Design review of a minibinder against a Thalassomonas type III secretion system chaperone

Target sequence: MMLTSSLNDLLATLCQRQGWQPITADERGYFKLRLDNIALTLFTQGDLLLMDSPVLELSKDVQQRWYQQNKVLQLMSVNPDLAQFSTYYCEQQEQLCLYNTLPSELLDIRDFEASLASFVDGIEWINNQLLN

Starting binder sequence: SDEEKAELEFEAEQIKKMIEKAEKLMKEAEENGKDNGSSSYVNFFDIIYEANQKRLKEVKEMLK

Predicted complex (target, then binder):
């Protein structure tokens, strides 16, 4: 049993409930989704479902890049709603990205929607903090 | 400065936690998951591990 069929079913249900056009995986098994201004990539790897999204574009200036990275880590440390998320640097696109993982045994559409909403809310909160 | 050093030490600590999480997830993925194209499969957590290790190295150089 491939985990991607479970993600496909969850996304199909989500799209029906929201009235959205159906979302299909690309050739690499990635589902691309945009909620407002937030670009999301959802996919599976092993027994994990992953949510991945850019948070901000990193400056080419070394000092500003350090500030951006440190600021995002500080924001994540002070908001307990973000404790389950993690960051990494996407060197190819020079972006700081956020990701979250869900176990494959998370088959309930309610848990999937809640996790997705929390991830999106977390990104929106970070972006709002960074605007100031 | 002492403030800059404290900020770098904070960042290093957070990056170490992210590396440990990625390592744990990498092991769980290998144990439980099977990929159909293991020879060409790019592990998402390998990418995260390498990026965070590179950043950690940069932070440690700044602390010297």
């Amino acid at each position: 049993m491939m985990l991607t069929s479970s993600l496909n079913d969850l996304l199909a249900t989500l799209c029906q409930r929201q009235g959205w056009q159906p979302i299909t995986a690309d050739e690499r098994g990635y589902f691309k989704l945009r909620l407002d201004n937030i670009a999301l990539t959802l996919f599976t790897q092993g027994d994990l479902l992953l949510m991945d999204s850019p948070v901000l574009e990193l400056s080419k200036d070394v000092q500003q890049r350090w500030y951006q990275q440190n600021k995002v880590l500080q924001l994540m440390s002070v908001n307990p709603d973000l404790a389950q998320f993690s960051t990494y640097y996407c060197e190819q696109q020079e972006q700081l990205c956020l990701y979250n993982t869900l176990p494959s045994e998370l088959l309930d559409i309610r848990d999937f929607e809640a996790s997705l909403a929390s991830f999106v809310d977390g990104i929106e909160w970070i972006n709002n903090q960074l605007l100031n | 400065s002492d403030e800059e050093k404290a900020e770098l030490e904070f960042e290093a600590e957070q990056i170490k936690k992210m590396i440990e999480k990625a390592e744990k997830l990498m092991k769980e993925a290998e144990e439980n998951g099977k990929d159909n194209g293991s020879s060409s499969y790019v592990n998402f957590f390998d990418i995260i591990y390498e990026a965070n290790q590179k950043r950690l190295k940069e932070v440690k150089e700044m602390l010297k």

All structures and effects on binding described here were computed, not measured.

Round 1 changed Glu28 to Arg in the binder's first helix, which was likely a setback for binding. Neither version had a reliable placement on the target, so contacts could not explain the difference. The starting design remained the reference, the best design so far.

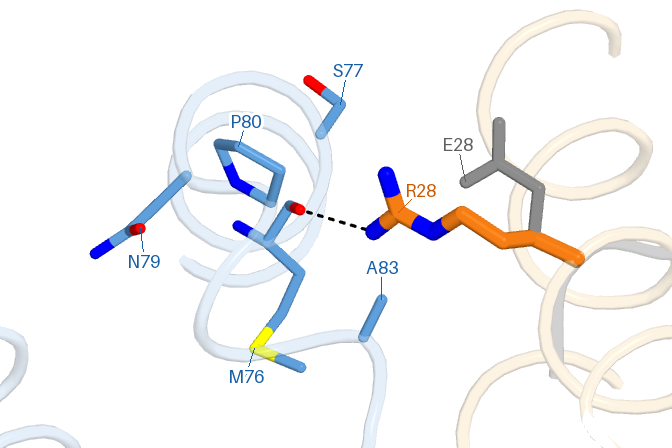
Glu28 to Arg near the target's Ser77, Asn79 and Pro80, with the old binder overlaid on the new pose, the old side chain gray, the new one orange and target residues blue. Dashes in these pictures mark polar contacts in a single prediction; only those that persist from model to model count as bonds in the text.

Round 2 changed Glu4 to Arg and Glu11 to Gln, and the binder was predicted to bind far better. It now had a defined pose. Early in the first helix, Arg4 hydrogen bonded to the target's Gln63 and lay against Trp66, while Gln11 rested on the target's Leu73. Removing negative charge may have suited this largely uncharged target helix, though the round could not separate the changes. This became the reference.

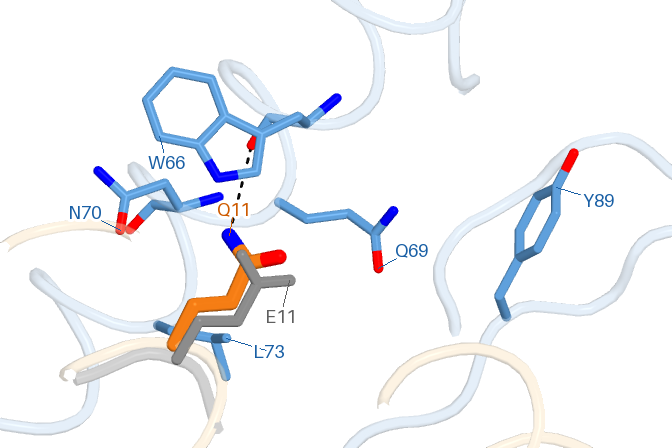
Glu11 to Gln, with the target's Trp66, Gln69, Asn70 and Leu73.

In round 3, the predicted outcome of Lys21 to Ser and Met62 to Trp was a loss of binding. Lys21, in the first helix, had hydrogen bonded to the backbone of the target's Gln84 and leaned on Ser86, whereas the short serine made no lasting contact. In the second helix, Trp62 kept methionine's contact with the target's Trp66 and added Val62. Lost reach at position 21 was a plausible cause, and neither change was kept.

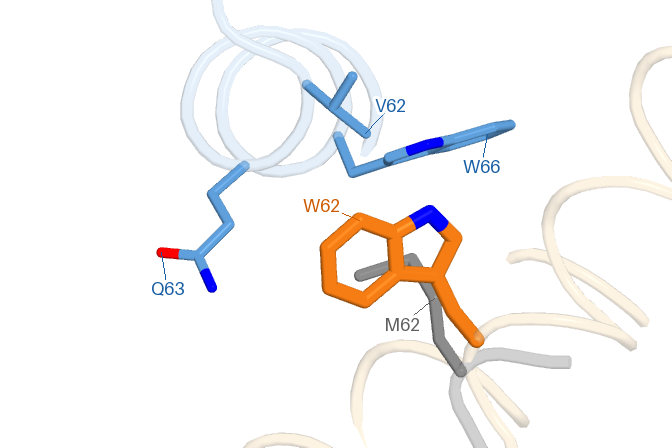
Met62 to Trp, with the target's Val62, Gln63 and Trp66.

Round 4, Arg4 to Glu with Ala22 to Gly, was likely a wash. Glu4 gave up arginine's contacts with the target's Gln63 and Trp66, and position 22 only grazed the target's Tyr99 either way. Arg4 thus looked dispensable, pointing to Gln11 as the main source of the round 2 gain. The reference stayed as it was.

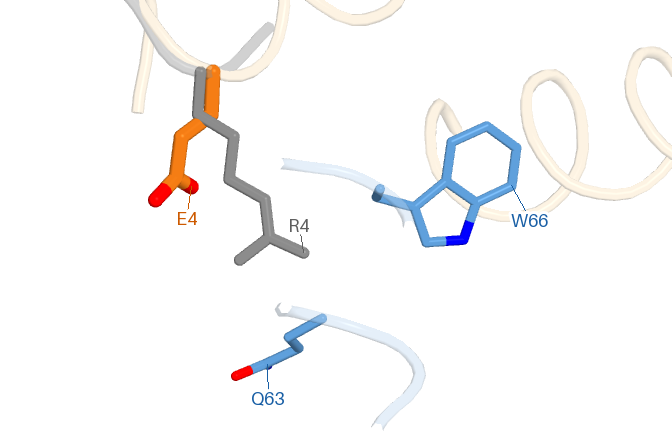
Arg4 to Glu, with the target's Gln63 and Trp66.

Round 5 changed Met18 to Gly and Arg55 to Leu, making the modelled binding far worse. Met18, midway along the first helix, had nestled against the target's Leu73, Ser86 and Thr87. Arg55, in the second, had hydrogen bonded to the target's Gln69 and Thr87. Glycine offers no side chain and can weaken a helix, and leucine's side chain cannot hydrogen bond. The variant had no dependable pose and was dropped.

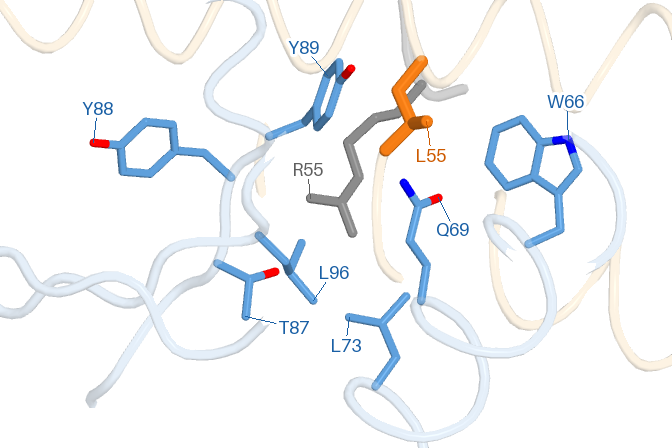
Arg55 to Leu, with target residues including Gln69, Thr87 and Tyr89.

The computed outcome of round 6, Phe10 to Leu, was a large loss of binding. The ring had covered the target's Leu73, Gln74 and Ser77, where leucine found no stable contact. A new hydrogen bond from the binder's Gln11 to the target's Trp66 did not compensate. This lone change suggested that the site needed the ring's reach and breadth as well as hydrophobicity, and Phe10 stayed.

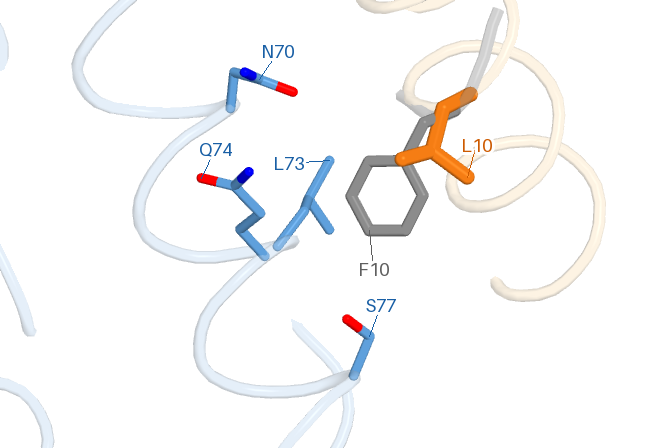
Phe10 to Leu, with the target's Asn70, Leu73, Gln74 and Ser77.

Round 7, Met18 to Gln with Ile48 to Val, was likely a setback. Gln18 still met the target's Ser86 and Thr87 and bonded to the Thr87 backbone, but lost Leu73. In the second helix, Val48 touched the target's Tyr88 and Tyr99 as isoleucine had. The binder's Arg55 also lost its bond to the target's Thr87 side chain. Thinner hydrophobic packing at either position could have been responsible, and both changes were discarded.

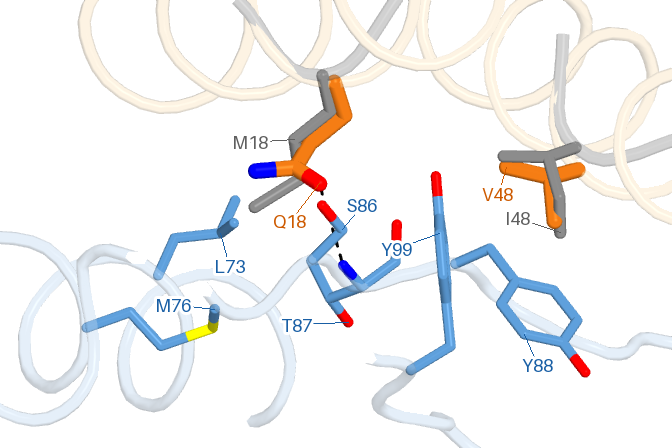
Met18 to Gln and Ile48 to Val, with target residues including Leu73, Thr87, Tyr88 and Tyr99.

Round 8 paired Met18 to Gln with Phe44 to Gly, and the binder was expected to bind far worse. Phe44, early in the second helix, had sat among Phe43, Leu50, Tyr88 and Tyr99 on the target's sheet, with its backbone bonded to Gln45. Gln18 had been compatible with a defined pose in round 7, so the lack of one here pointed to the missing ring. The reference was unchanged.

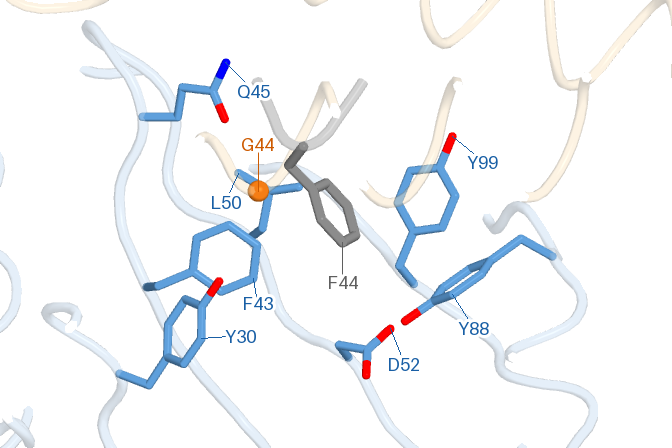
Phe44 to Gly, with target residues including Phe43, Leu50, Tyr88 and Tyr99.

In round 9, the predicted outcome of Gln11 to Glu and Lys21 to Phe was a large loss of binding. The binder could no longer be placed reliably. Glu11 restored a charge beside the target's Leu73, and phenylalanine could not donate lysine's hydrogen bond to the target's Gln84 backbone. Either might have hurt, and neither was retained.

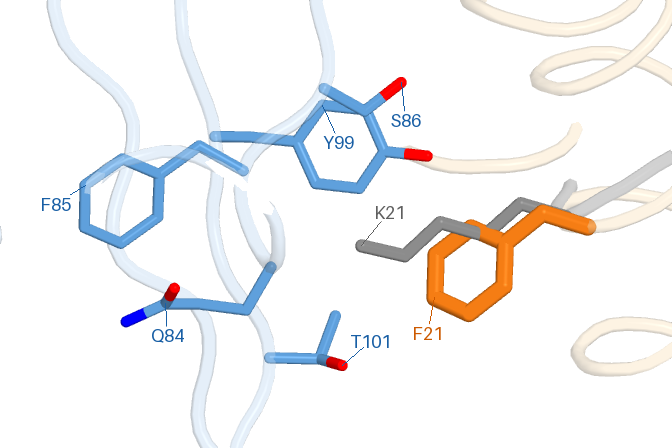
Lys21 to Phe, overlaid on the earlier design's pose, with target residues including Gln84 and Ser86.

Round 10, Lys21 to Gln with Phe44 to Ala, was likely a major setback. The pose again became uncertain. Alanine favors helices but could hardly fill the ring's place among the target's aromatic residues, and glutamine may have fallen short of the target's Gln84. The pair was set aside.

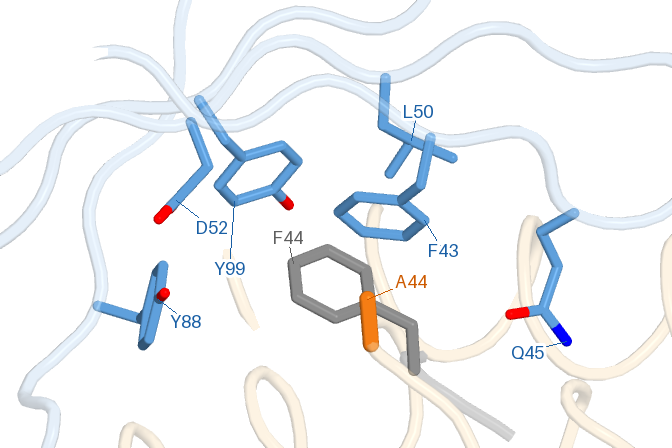
Phe44 to Ala, with target residues including Phe43, Leu50, Tyr88 and Tyr99.

Round 11 changed only Phe45 to Gln, which made the predicted binding far worse. The ring had pressed against the target's Leu48, Leu50 and Thr101, which glutamine merely brushed. The binder's Leu8, Met18 and Asn52 also lost contact with the target's Trp66, Leu73 and Tyr88, respectively. A large nonpolar group here seemed to seat the whole binder, so Phe45 stayed.

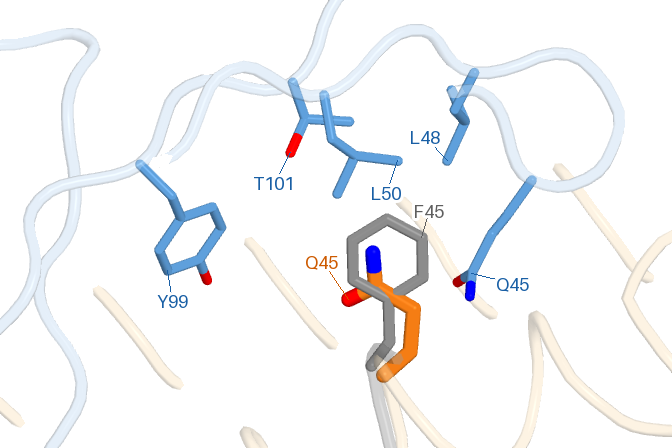
Phe45 to Gln, with target residues including Leu48, Leu50 and Thr101.

The modelled outcome of round 12, Glu7 to Arg with Phe45 to Tyr, was a large loss of binding. Glu7 had rested on the target's Trp66. Tyrosine kept the ring at position 45 but added a hydroxyl, perhaps unwelcome beside the target's leucines. With no trustworthy pose, the cause remained open, and the reference stood.

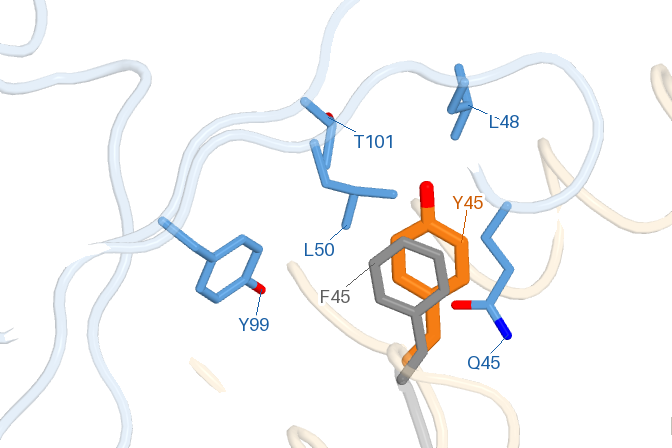
Phe45 to Tyr, with target residues including Leu48, Leu50 and Thr101.

Round 13, Asn43 to Tyr with Phe44 to Leu, was likely a severe setback. Asn43, in the loop between the binder's helices, had touched the target's Gln45. Tyrosine may have crowded that spot, or leucine may have underfilled the Phe44 site. The variant lacked a settled pose and was not kept.

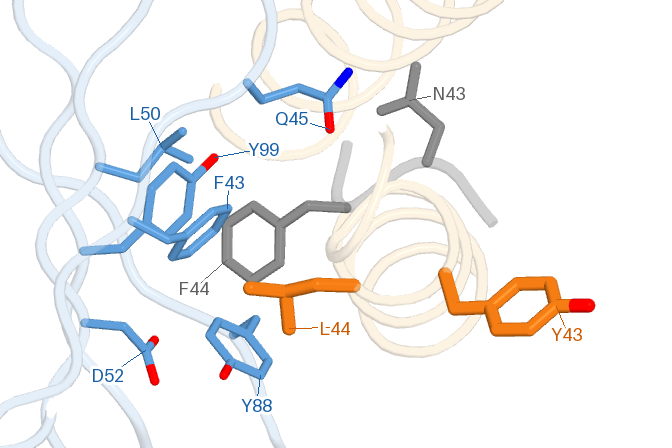
Phe44 to Leu and Asn43 to Tyr, with target residues including Phe43, Gln45 and Tyr88.

Round 14 changed Gln11 to Glu and Asn32 to Ser, and the binder was predicted to bind far worse. Locally, little looked amiss. Glu11 kept the target's Leu73 and bonded to Trp66, while Ser32 met the target's Gly46 and Asp47, the latter only grazed before. However, the binder's Arg55 lost its bonds to the target's Gln69 and Thr87, and the binder's Asn52 left the target's Tyr88. Together with rounds 2 and 9, this suggested that a charge at position 11 unsettled the fit. Both changes were dropped.

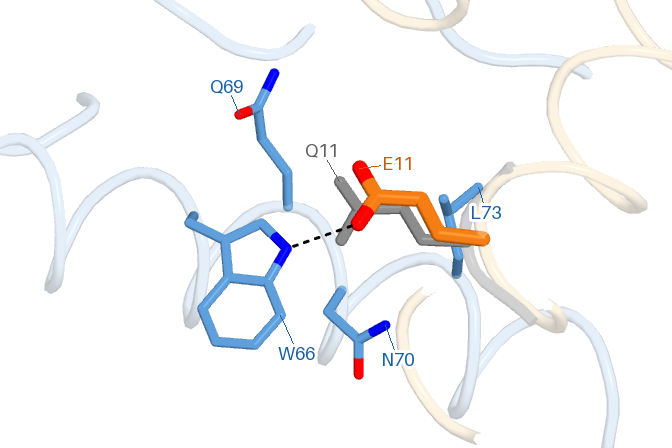
Gln11 to Glu, with the target's Trp66, Gln69, Asn70 and Leu73.

In round 15, the computed outcome of Leu25 to Glu was a gain in binding. From the first helix, leucine had only skimmed the target's Leu48, Tyr99 and Thr101. Glutamate lay against them and hydrogen bonded to Tyr99 and Thr101, whose hydroxyls probably suited a carboxylate. The gain came although the binder's Lys21 lost its bond to the target's Gln84, the binder's Phe44 left the target's Tyr99, and the binder's Glu28 moved close to the target's like-charged Asp47. This became the reference.

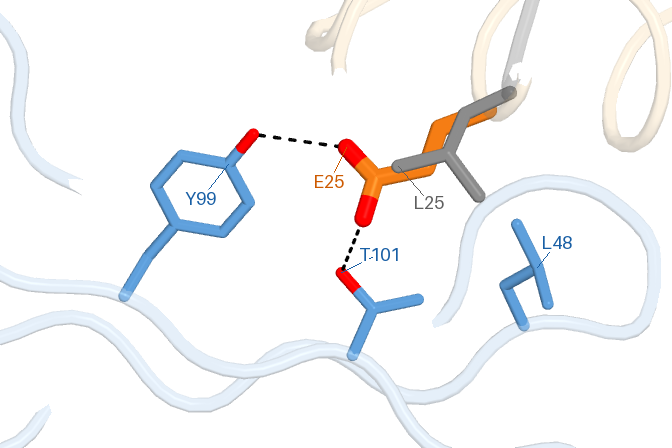
Leu25 to Glu, with the target's Leu48, Tyr99 and Thr101.

Round 16, Glu28 to Arg with Arg55 to Thr, was likely an improvement. Arg28 kept contact with the target's Leu48 and replaced the apparent repulsion with salt bridges to Asp47 and Glu105. Thr55 gave up arginine's bonds to the target's Gln69 and Thr87, hardly reaching Gln69 and Tyr89. The binder's Lys21 regained its backbone bond, and its Gln11 shifted away from the target's Leu73. Charge pairing was the likelier cause, though it was not isolated. Arg28 had fared worse in round 1, perhaps because that binder had no defined pose to exploit it. Both changes were kept.

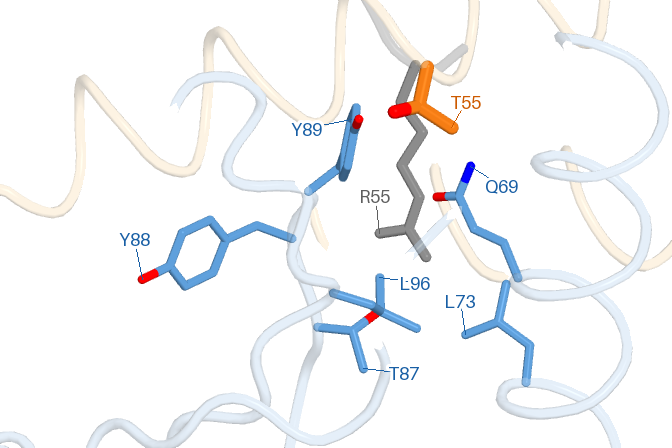
Arg55 to Thr, with target residues including Gln69, Thr87 and Tyr89.

The round 16 design was the best overall, carrying Arg4, Gln11, Glu25, Arg28 and Thr55. Its interface was modelled with confidence, and it was predicted to bind far better than the starting design.

Final binder sequence: SDERKAELEFQAEQIKKMIEKAEKEMKRAEENGKDNGSSSYVNFFDIIYEANQKTLKEVKEMLK

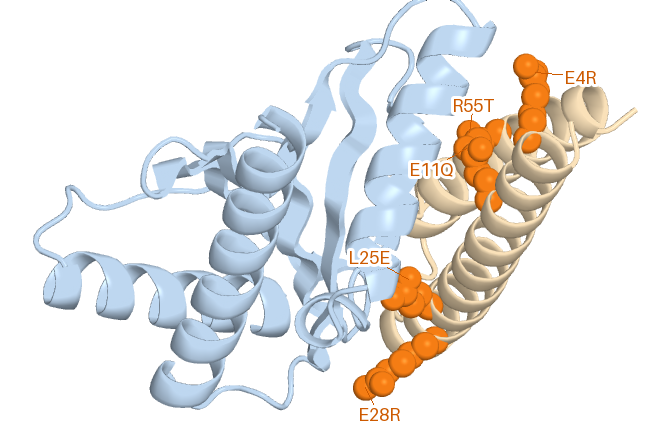
The final complex, with the target pale blue, the binder pale orange and side chains that differ from the start as orange spheres.

The predictions favored a binder that spans the target's helix from Trp66 to Ser77 and the neighboring sheet. The clearest needs were phenylalanine at binder position 10, over the target's Leu73, Gln74 and Ser77, and at position 45, over its Leu48, Leu50 and Thr101. The binder's Phe44, against the target's Phe43, Leu50 and Tyr88, also looked important, as did its Met18 and Lys21, although these were only altered alongside other changes.

Among polar positions, the predictions favored neutral glutamine at 11, a carboxylate at 25 for the target's Tyr99 and Thr101, and probably a positive charge at 28 for its Asp47 and Glu105. Arginine at binder positions 4 and 55 appeared optional. They argued against shrinking the binder's phenylalanines or making them polar, restoring glutamate at 11, and leaving an acidic side chain facing the target's Asp47.